The target was a bacterial peptidyl-prolyl cis-trans isomerase: METISDNKIIEIHFTLTDDNGETLDSSTGEGPLAYLHGAENIVPGLEKVLLGKKVGDKFNASIPPEEAYGILQEDLLQTLPKSEFGDDADKIQVGDEFEVETEDGQIVIVTAVEVNDDHVLVDGNHPLAGETLHFDIEVISVREASEEELEHGHPIIESGGCGCS

The starting design was a 79-residue minibinder: RIRIYGTREERLEREFEELEEYARKYRNDPERFFRYYKSRMEEFFREFGSLFRRFRELTREFYERNRDIFEEYFRLRRR

In silico complex, binder last:
Amino acid sequence: METISDNKIIEIHFTLTDDNGETLDSSTGEGPLAYLHGAENIVPGLEKVLLGKKVGDKFNASIPPEEAYGILQEDLLQTLPKSEFGDDADKIQVGDEFEVETEDGQIVIVTAVEVNDDHVLVDGNHPLAGETLHFDIEVISVREASEEELEHGHPIIESGGCGCS
Amino acid sequence: RIRIYGTREERLEREFEELEEYARKYRNDPERFFRYYKSRMEEFFREFGSLFRRFRELTREFYERNRDIFEEYFRLRRR
């Protein structure tokens, strides 16, 4: 009953780093991350390595892109002239996201990855596509999900701030 | 037409603002709201999973602000 499996609410502390050792996200100094196991709240590779773990387990895991945010698709990189941005061209910074309408009328979200004087290189990939994710994990708690949590698909954490103050 | 959202975290915050507007618009139709909410949350997980902490915070805050429509939905589903 204390091991991680589907339909349980799990709390973990984690640090996520990239291949360069740069921290991308961490629960350290904050409350632990809560998720519902088996409900795609976290990437599949992370669910896989957490399966069967128990409170107090500490471990590292490296999650390949195929089990995380996918492989990099080179055809999602393209160059847009700054004229496409009109008056907002001066506000564009690396890391900004914006909508682009494709030739067939679809709206896609892209990220500016290079900004030059007259053009912007944009990337339609998830920012972690192609990345191996390096997790440092500690399992903090494991409990059964309530019926409401299962229907919600995510943890429901009761707080003292219910609005009845 | 190009619409700039700022950083990925800022876009996530804007997405929750739009979700809040949807919740207000369809306050009296919990089943329609919940279908849209579930679909958007699946997309948000895929797009914003690298922001685990911020995504968790915004989801919890959204649930708390809109508890009434969620509870109405759960009540209807029990029937």

The site had three parts. The binder's N-terminal strand paired with an acidic target strand around Glu97, Phe98 and Glu99. The loop between its second and third helices lay near the target's Phe14, Asp25 and Leu33, and those helices met the target's C-terminal region around Glu151 and His152. All structures and effects on binding came from prediction, not measurement. Each step mutated the parent sequence, the best design up to that point.

The first step changed the binder's arginine 3 to glutamine and arginine 11 to leucine, and the predicted effect on binding was neutral. Position 3, in the strand, lost its backbone hydrogen bond to the target's Glu99, but neighbouring Ile4 formed one. Leu11, in the first helix, gave up a salt bridge to the target's Glu97 while packing against Glu97, Glu99 and Ile109. The exchanges may have balanced, and the parent was kept.

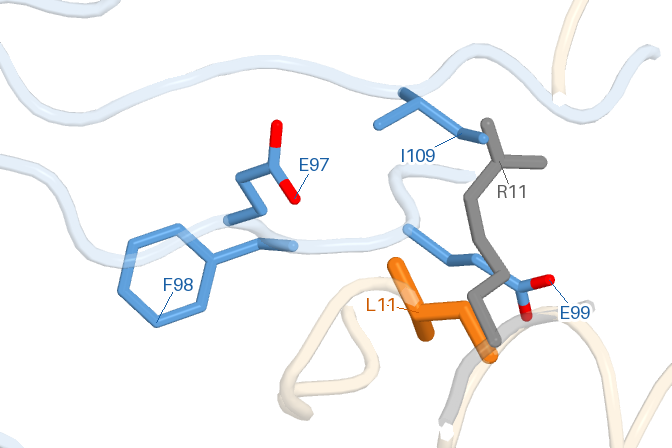
Arginine 11 to leucine beside the target's Glu97, Glu99 and Ile109, with the old side chain gray, the new one orange and target residues blue. The close-ups each come from a single predicted structure, whose polar contacts are dashed; a bond that most other predictions lack is treated as absent in the text.

In the model, tyrosine 37 to phenylalanine together with phenylalanine 45 to serine appeared to compromise binding. No reliable complex emerged. Both positions lay in the second helix, where Tyr37 had hydrogen-bonded to the target's His152 and Phe45 had rested on its Glu40, Asn41 and Ile42. Removing either the hydroxyl or the ring could have been responsible.

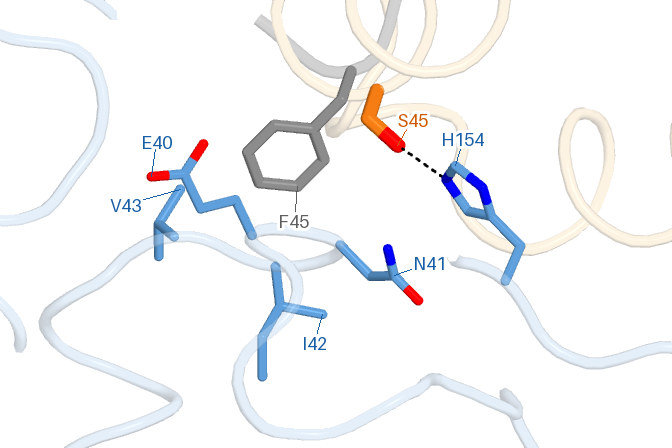
Phenylalanine 45 to serine, with the target's Glu40, Asn41 and Ile42.

With tyrosine 37 to phenylalanine and phenylalanine 52 to isoleucine in place, predicted binding fell, and the binder's position became uncertain. Phe52, in the loop, had packed against the target's Phe14 and Leu33. The mutation shared with the previous step cast suspicion on the lost Tyr37 hydroxyl, although it was never tested alone.

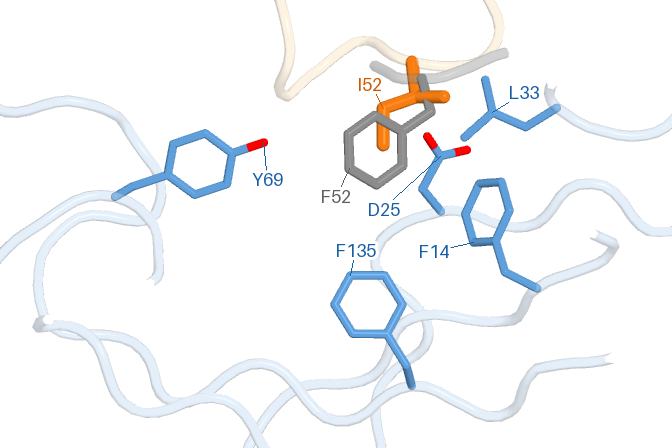
Phenylalanine 52 to isoleucine near the target's Phe14, Asp25 and Leu33.

The result of combining arginine 11 to leucine with phenylalanine 52 to isoleucine was essentially unchanged predicted binding, and the parent stood. Leu11 lay against the target's Glu99 and Ile109. Ile52 preserved both the packing on the target's Phe14 and Leu33 and the backbone hydrogen bond to Asp25. An aliphatic side chain apparently sufficed here, which pointed further toward position 37 in the preceding loss.

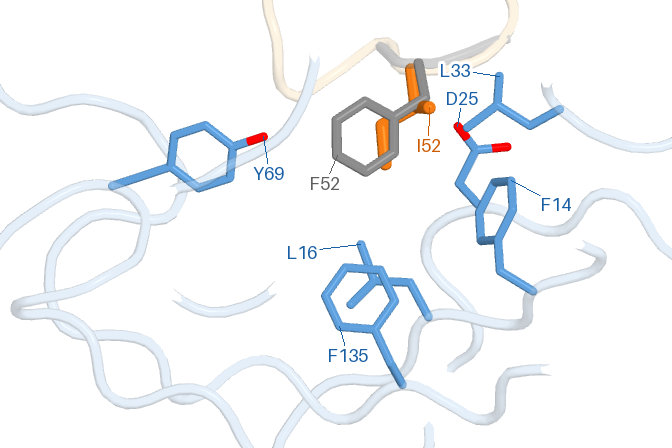
Phenylalanine 52 to isoleucine among the target's Phe14, Leu16, Leu33 and Phe135.

Arginine 8 to glutamate seemed to hurt computed binding, leaving no dependable model of the complex. From the first helix, Arg8 had formed a salt bridge with the target's Glu97 and packed against Pro127. Reversing its charge presumably turned attraction into repulsion.

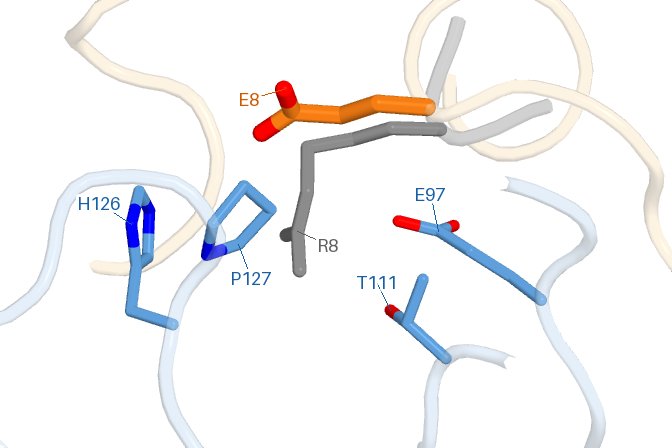
Arginine 8 to glutamate, with the target's Glu97, His126 and Pro127.

Introducing arginine 46 to leucine kept the predicted affinity about the same, and the mutation was not adopted. Either side chain at this second-helix position only grazed the target's Tyr69 and His126, so its chemistry probably mattered little.

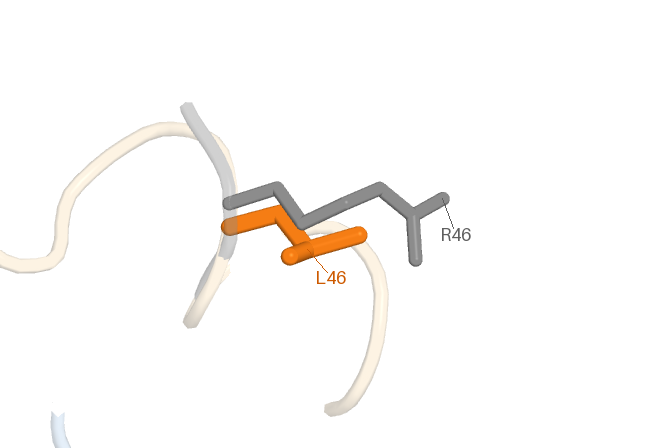
Arginine 46 to leucine, with no target residue near enough to be drawn.

The predicted effect of isoleucine 2 to leucine with arginine 8 to lysine was detrimental, and the binder could not be placed with confidence. Ile2 had fitted against the target's Glu84, Phe85 and Phe98. Both mutations were conservative, but leucine branches differently from isoleucine, and lysine offers fewer hydrogen bonds than arginine to a carboxylate such as the target's Glu97. Their contributions could not be separated.

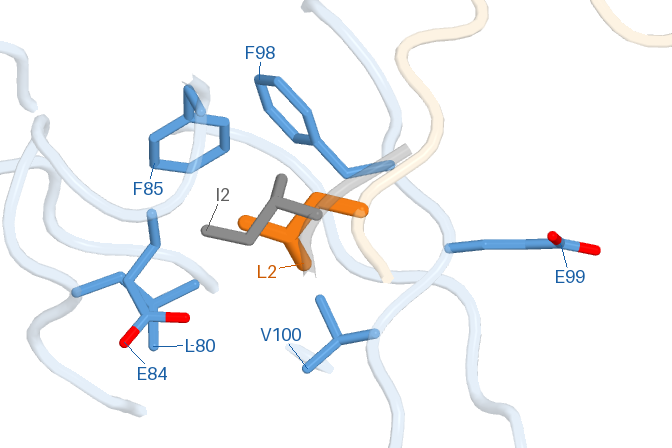
Isoleucine 2 to leucine beside the target's Glu84, Phe85 and Phe98.

By the calculation, lysine 38 to glutamate with glycine 49 to leucine appeared to be neutral. Both original residues had made only marginal contact. In a shifted pose, Glu38 in the second helix hydrogen-bonded to the target's His152, and Leu49 in the loop reached its Phe135. The binder's Tyr73 and Phe74, however, lost their contacts with the target's Glu151 and Glu148, perhaps cancelling the gains. The parent was retained.

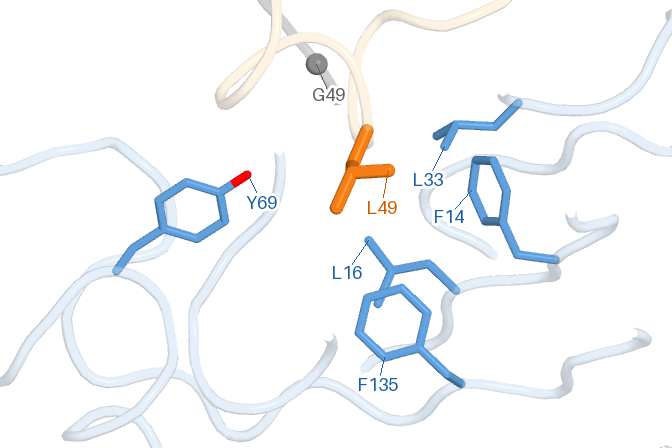
Glycine 49 to leucine near the target's Tyr69 and Phe135, with the old binder superimposed on the new pose.

With glutamate 64 to arginine in place, modelled binding stayed level, and the parent remained. Glu64, in the third helix, had only brushed the target's Ile157 and Ser159, and arginine found no lasting partner. Charge seemed unimportant at this peripheral position.

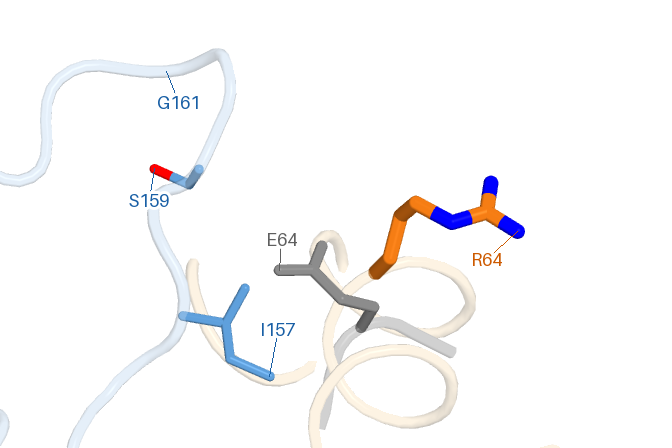
Glutamate 64 to arginine, with the target's Ile157 and Ser159.

The outcome of arginine 11 to glutamine was poorer predicted binding, with no trustworthy pose. Arg11 had supplied a salt bridge to the target's Glu97 and packing against Ile109. Since leucine had been tolerated in two combinations, the lost charge was probably not the whole explanation. Glutamine may have offered neither the charge nor enough nonpolar surface to compensate.

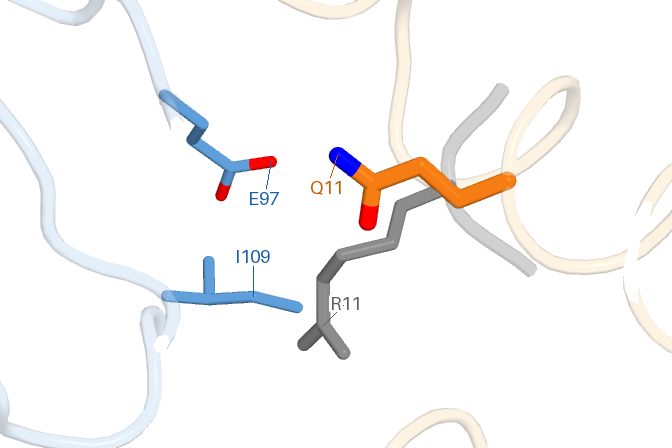
Arginine 11 to glutamine beside the target's Glu97 and Ile109.

Methionine 41 to arginine seemed to weaken binding in the prediction, which gave no convincing arrangement of the two proteins. Met41, in the second helix, had scarcely reached the target's His154, so its contacts did not explain the loss. A charged side chain may have suited the binder's own packing poorly.

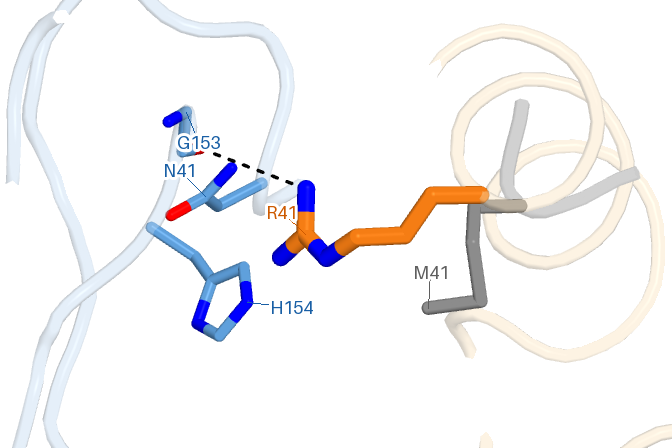
Methionine 41 to arginine near the target's Asn41 and His154.

Introducing lysine 38 to proline lowered the expected affinity and left the pose unresolved. Lys38 had only skimmed the target's Glu151, and glutamate had been tolerated in its place. The likelier cause was damage to the second helix, because proline lacks the amide hydrogen needed for helical hydrogen bonding.

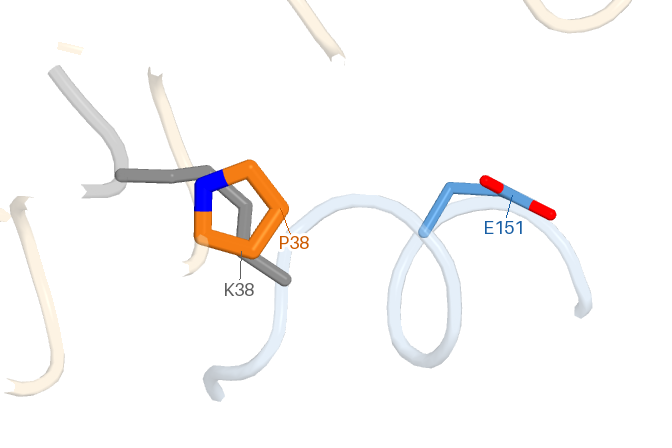
Lysine 38 to proline, with the target's Glu151.

The computed effect of isoleucine 2 to lysine with arginine 53 to tyrosine was neutral, and neither was carried forward. Lys2 abandoned the packing on the target's Glu84, Phe85 and Phe98. Tyr53, in the third helix, traded a salt bridge with the target's Glu30 for packing on Phe14, Ser27, Glu30 and Leu33 and a hydrogen bond to the Gly31 backbone. A gain at one position may have masked a loss at the other.

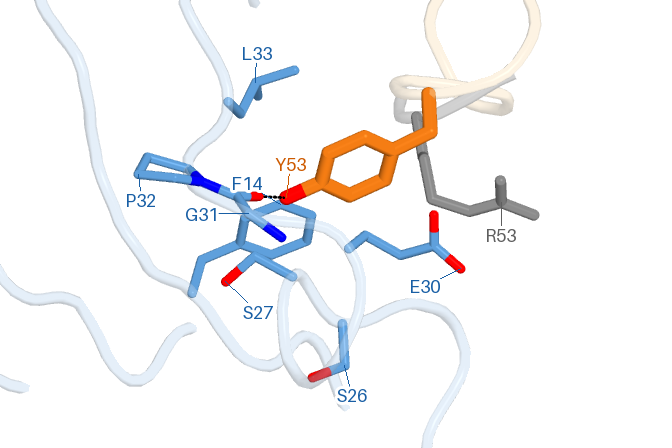
Arginine 53 to tyrosine among the target's Phe14, Ser27, Glu30, Gly31 and Leu33.

According to the model, isoleucine 4 to asparagine appeared to boost binding greatly, and this variant became the parent sequence. Ile4, in the strand, had packed against the target's Asp88 and Phe98, whereas Asn4 touched only Phe98. Farther away, the binder's Arg53 gained a salt bridge to the target's Asp25 and a hydrogen bond to the Ser26 backbone, and the binder's Glu64 bonded to the target's Ser159 backbone. A polar residue may have suited the acidic surroundings better, but the local contacts did not account for so large a gain.

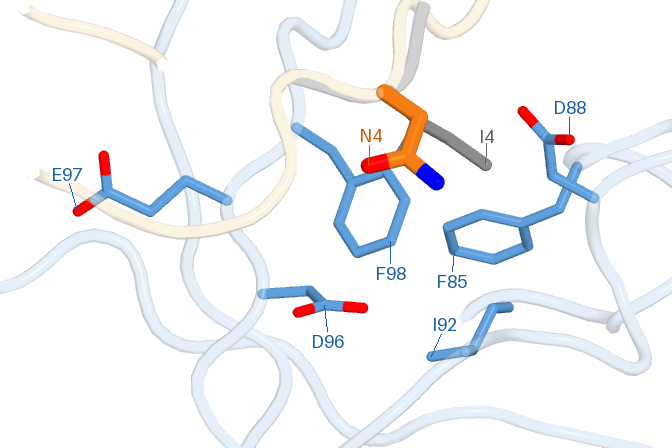
Isoleucine 4 to asparagine, with the target's Asp88, Asp96 and Phe98.

With asparagine 4 to tyrosine in place, predicted binding rose, and the mutation was carried forward. Tyr4 kept the contact with the target's Phe98, extended its packing to Asp88, Lys91 and Asp96, and hydrogen-bonded to Asp96. It plausibly combined the nonpolar surface of isoleucine with the hydrogen-bonding capacity of asparagine, fitting a patch that was partly aromatic and partly charged.

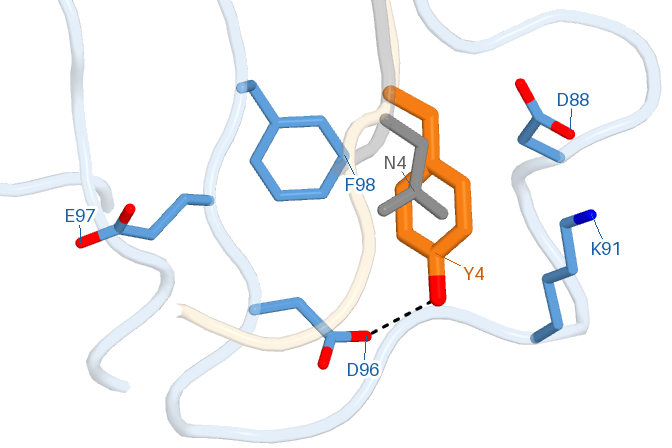
Asparagine 4 to tyrosine among the target's Asp88, Lys91, Asp96 and Phe98.

The result of isoleucine 2 to alanine was much poorer computed binding, so the Tyr4 parent was kept. Ala2 still touched the target's Glu84 and Phe85 and added a backbone hydrogen bond to Glu84, but it no longer reached Phe98. A methyl group probably filled this space too sparsely. Lysine had lost the same packing without a net penalty, though in an earlier parent and alongside Tyr53, which may have compensated.

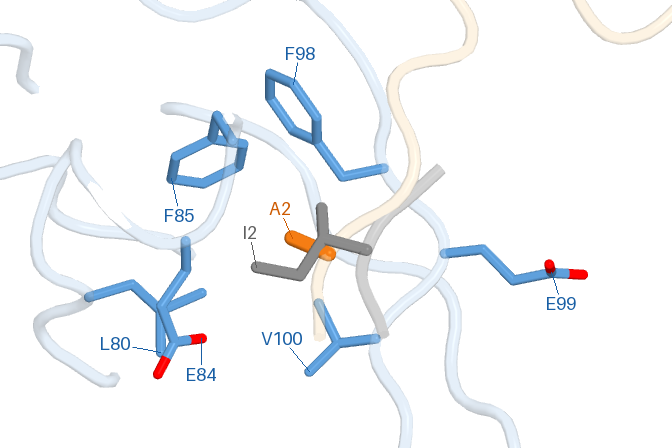
Isoleucine 2 to alanine beside the target's Glu84, Phe85 and Phe98.

Arginine 11 to methionine with arginine 78 to tryptophan seemed to hurt modelled binding severely. Met11 packed along the target's strand and Ile109 without the Glu97 salt bridge. Trp78, at the end of the third helix, replaced a salt bridge to the target's Glu147 with packing there and a hydrogen bond to Glu148. The binder's Tyr4 also lost its hold on the target's Asp88, Lys91 and Asp96. That disruption or the loss of positive charge may have done the harm, and neither mutation could be singled out.

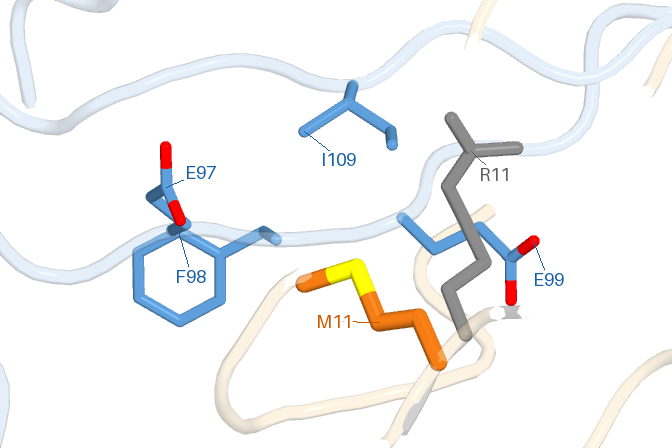
Arginine 11 to methionine against the target's Glu97, Phe98, Glu99 and Ile109.

Introducing arginine 1 to serine and leucine 51 to phenylalanine raised the predicted affinity, and both were retained. Ser1 kept the backbone hydrogen bond to the target's Glu101. In the loop, Leu51 had made only slight contact with the target's Asp25, whereas Phe51 settled among its Ile12, Phe14, Leu16, Leu33, Ile42, Leu46 and Phe135. The binder's Ser50 moved from the target's Tyr69 to hydrogen-bond with the Asn41 backbone, and the binder's Phe52 left the target's Phe14. Burial of the new ring in a hydrophobic pocket was the likeliest source of the gain, although it was not tested separately.

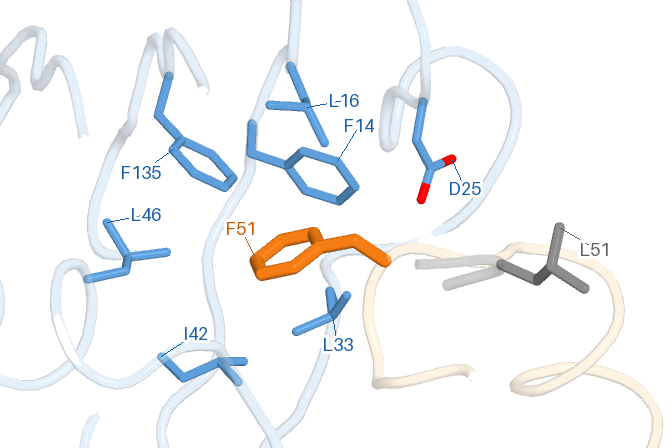
Leucine 51 to phenylalanine among the target's Phe14, Leu16, Leu33, Ile42, Leu46 and Phe135, with the old binder superimposed on the new pose.

The best design carried Ser1, Tyr4 and Phe51 and was predicted, with a confident interface, to bind far better than the starting design: SIRYYGTREERLEREFEELEEYARKYRNDPERFFRYYKSRMEEFFREFGSFFRRFRELTREFYERNRDIFEEYFRLRRR

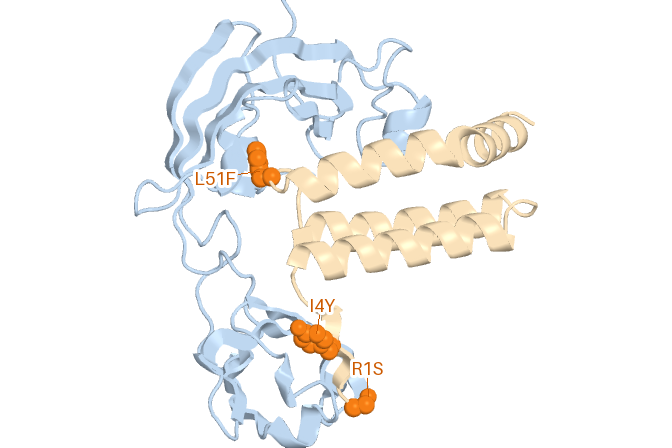
The final complex, with the target pale blue, the binder pale orange and the side chains that differed from the start as orange spheres.

For this target, the predictions favored a strand paired with its acidic edge, with isoleucine at binder position 2 against the target's Phe85 and Phe98, and a ring bearing a hydrogen-bond donor at position 4, reaching Asp96. They favored arginines at binder positions 8 and 11 facing the target's Glu97, although leucine was tolerated at 11. In the loop, they favored an aromatic side chain at 51, apparently to fill the hydrophobic pocket, while 52 accepted isoleucine. Against the target's C-terminal region, the binder kept aromatic residues at 34, 37, 63, 70, 73 and 74, with the hydroxyl at 37 probably worth preserving. The predictions disfavored alanine at 2, a negative charge at 8, glutamine at 11, proline at 38 and arginine at 41, and showed little to gain from the peripheral mutations tried at 46 and 64.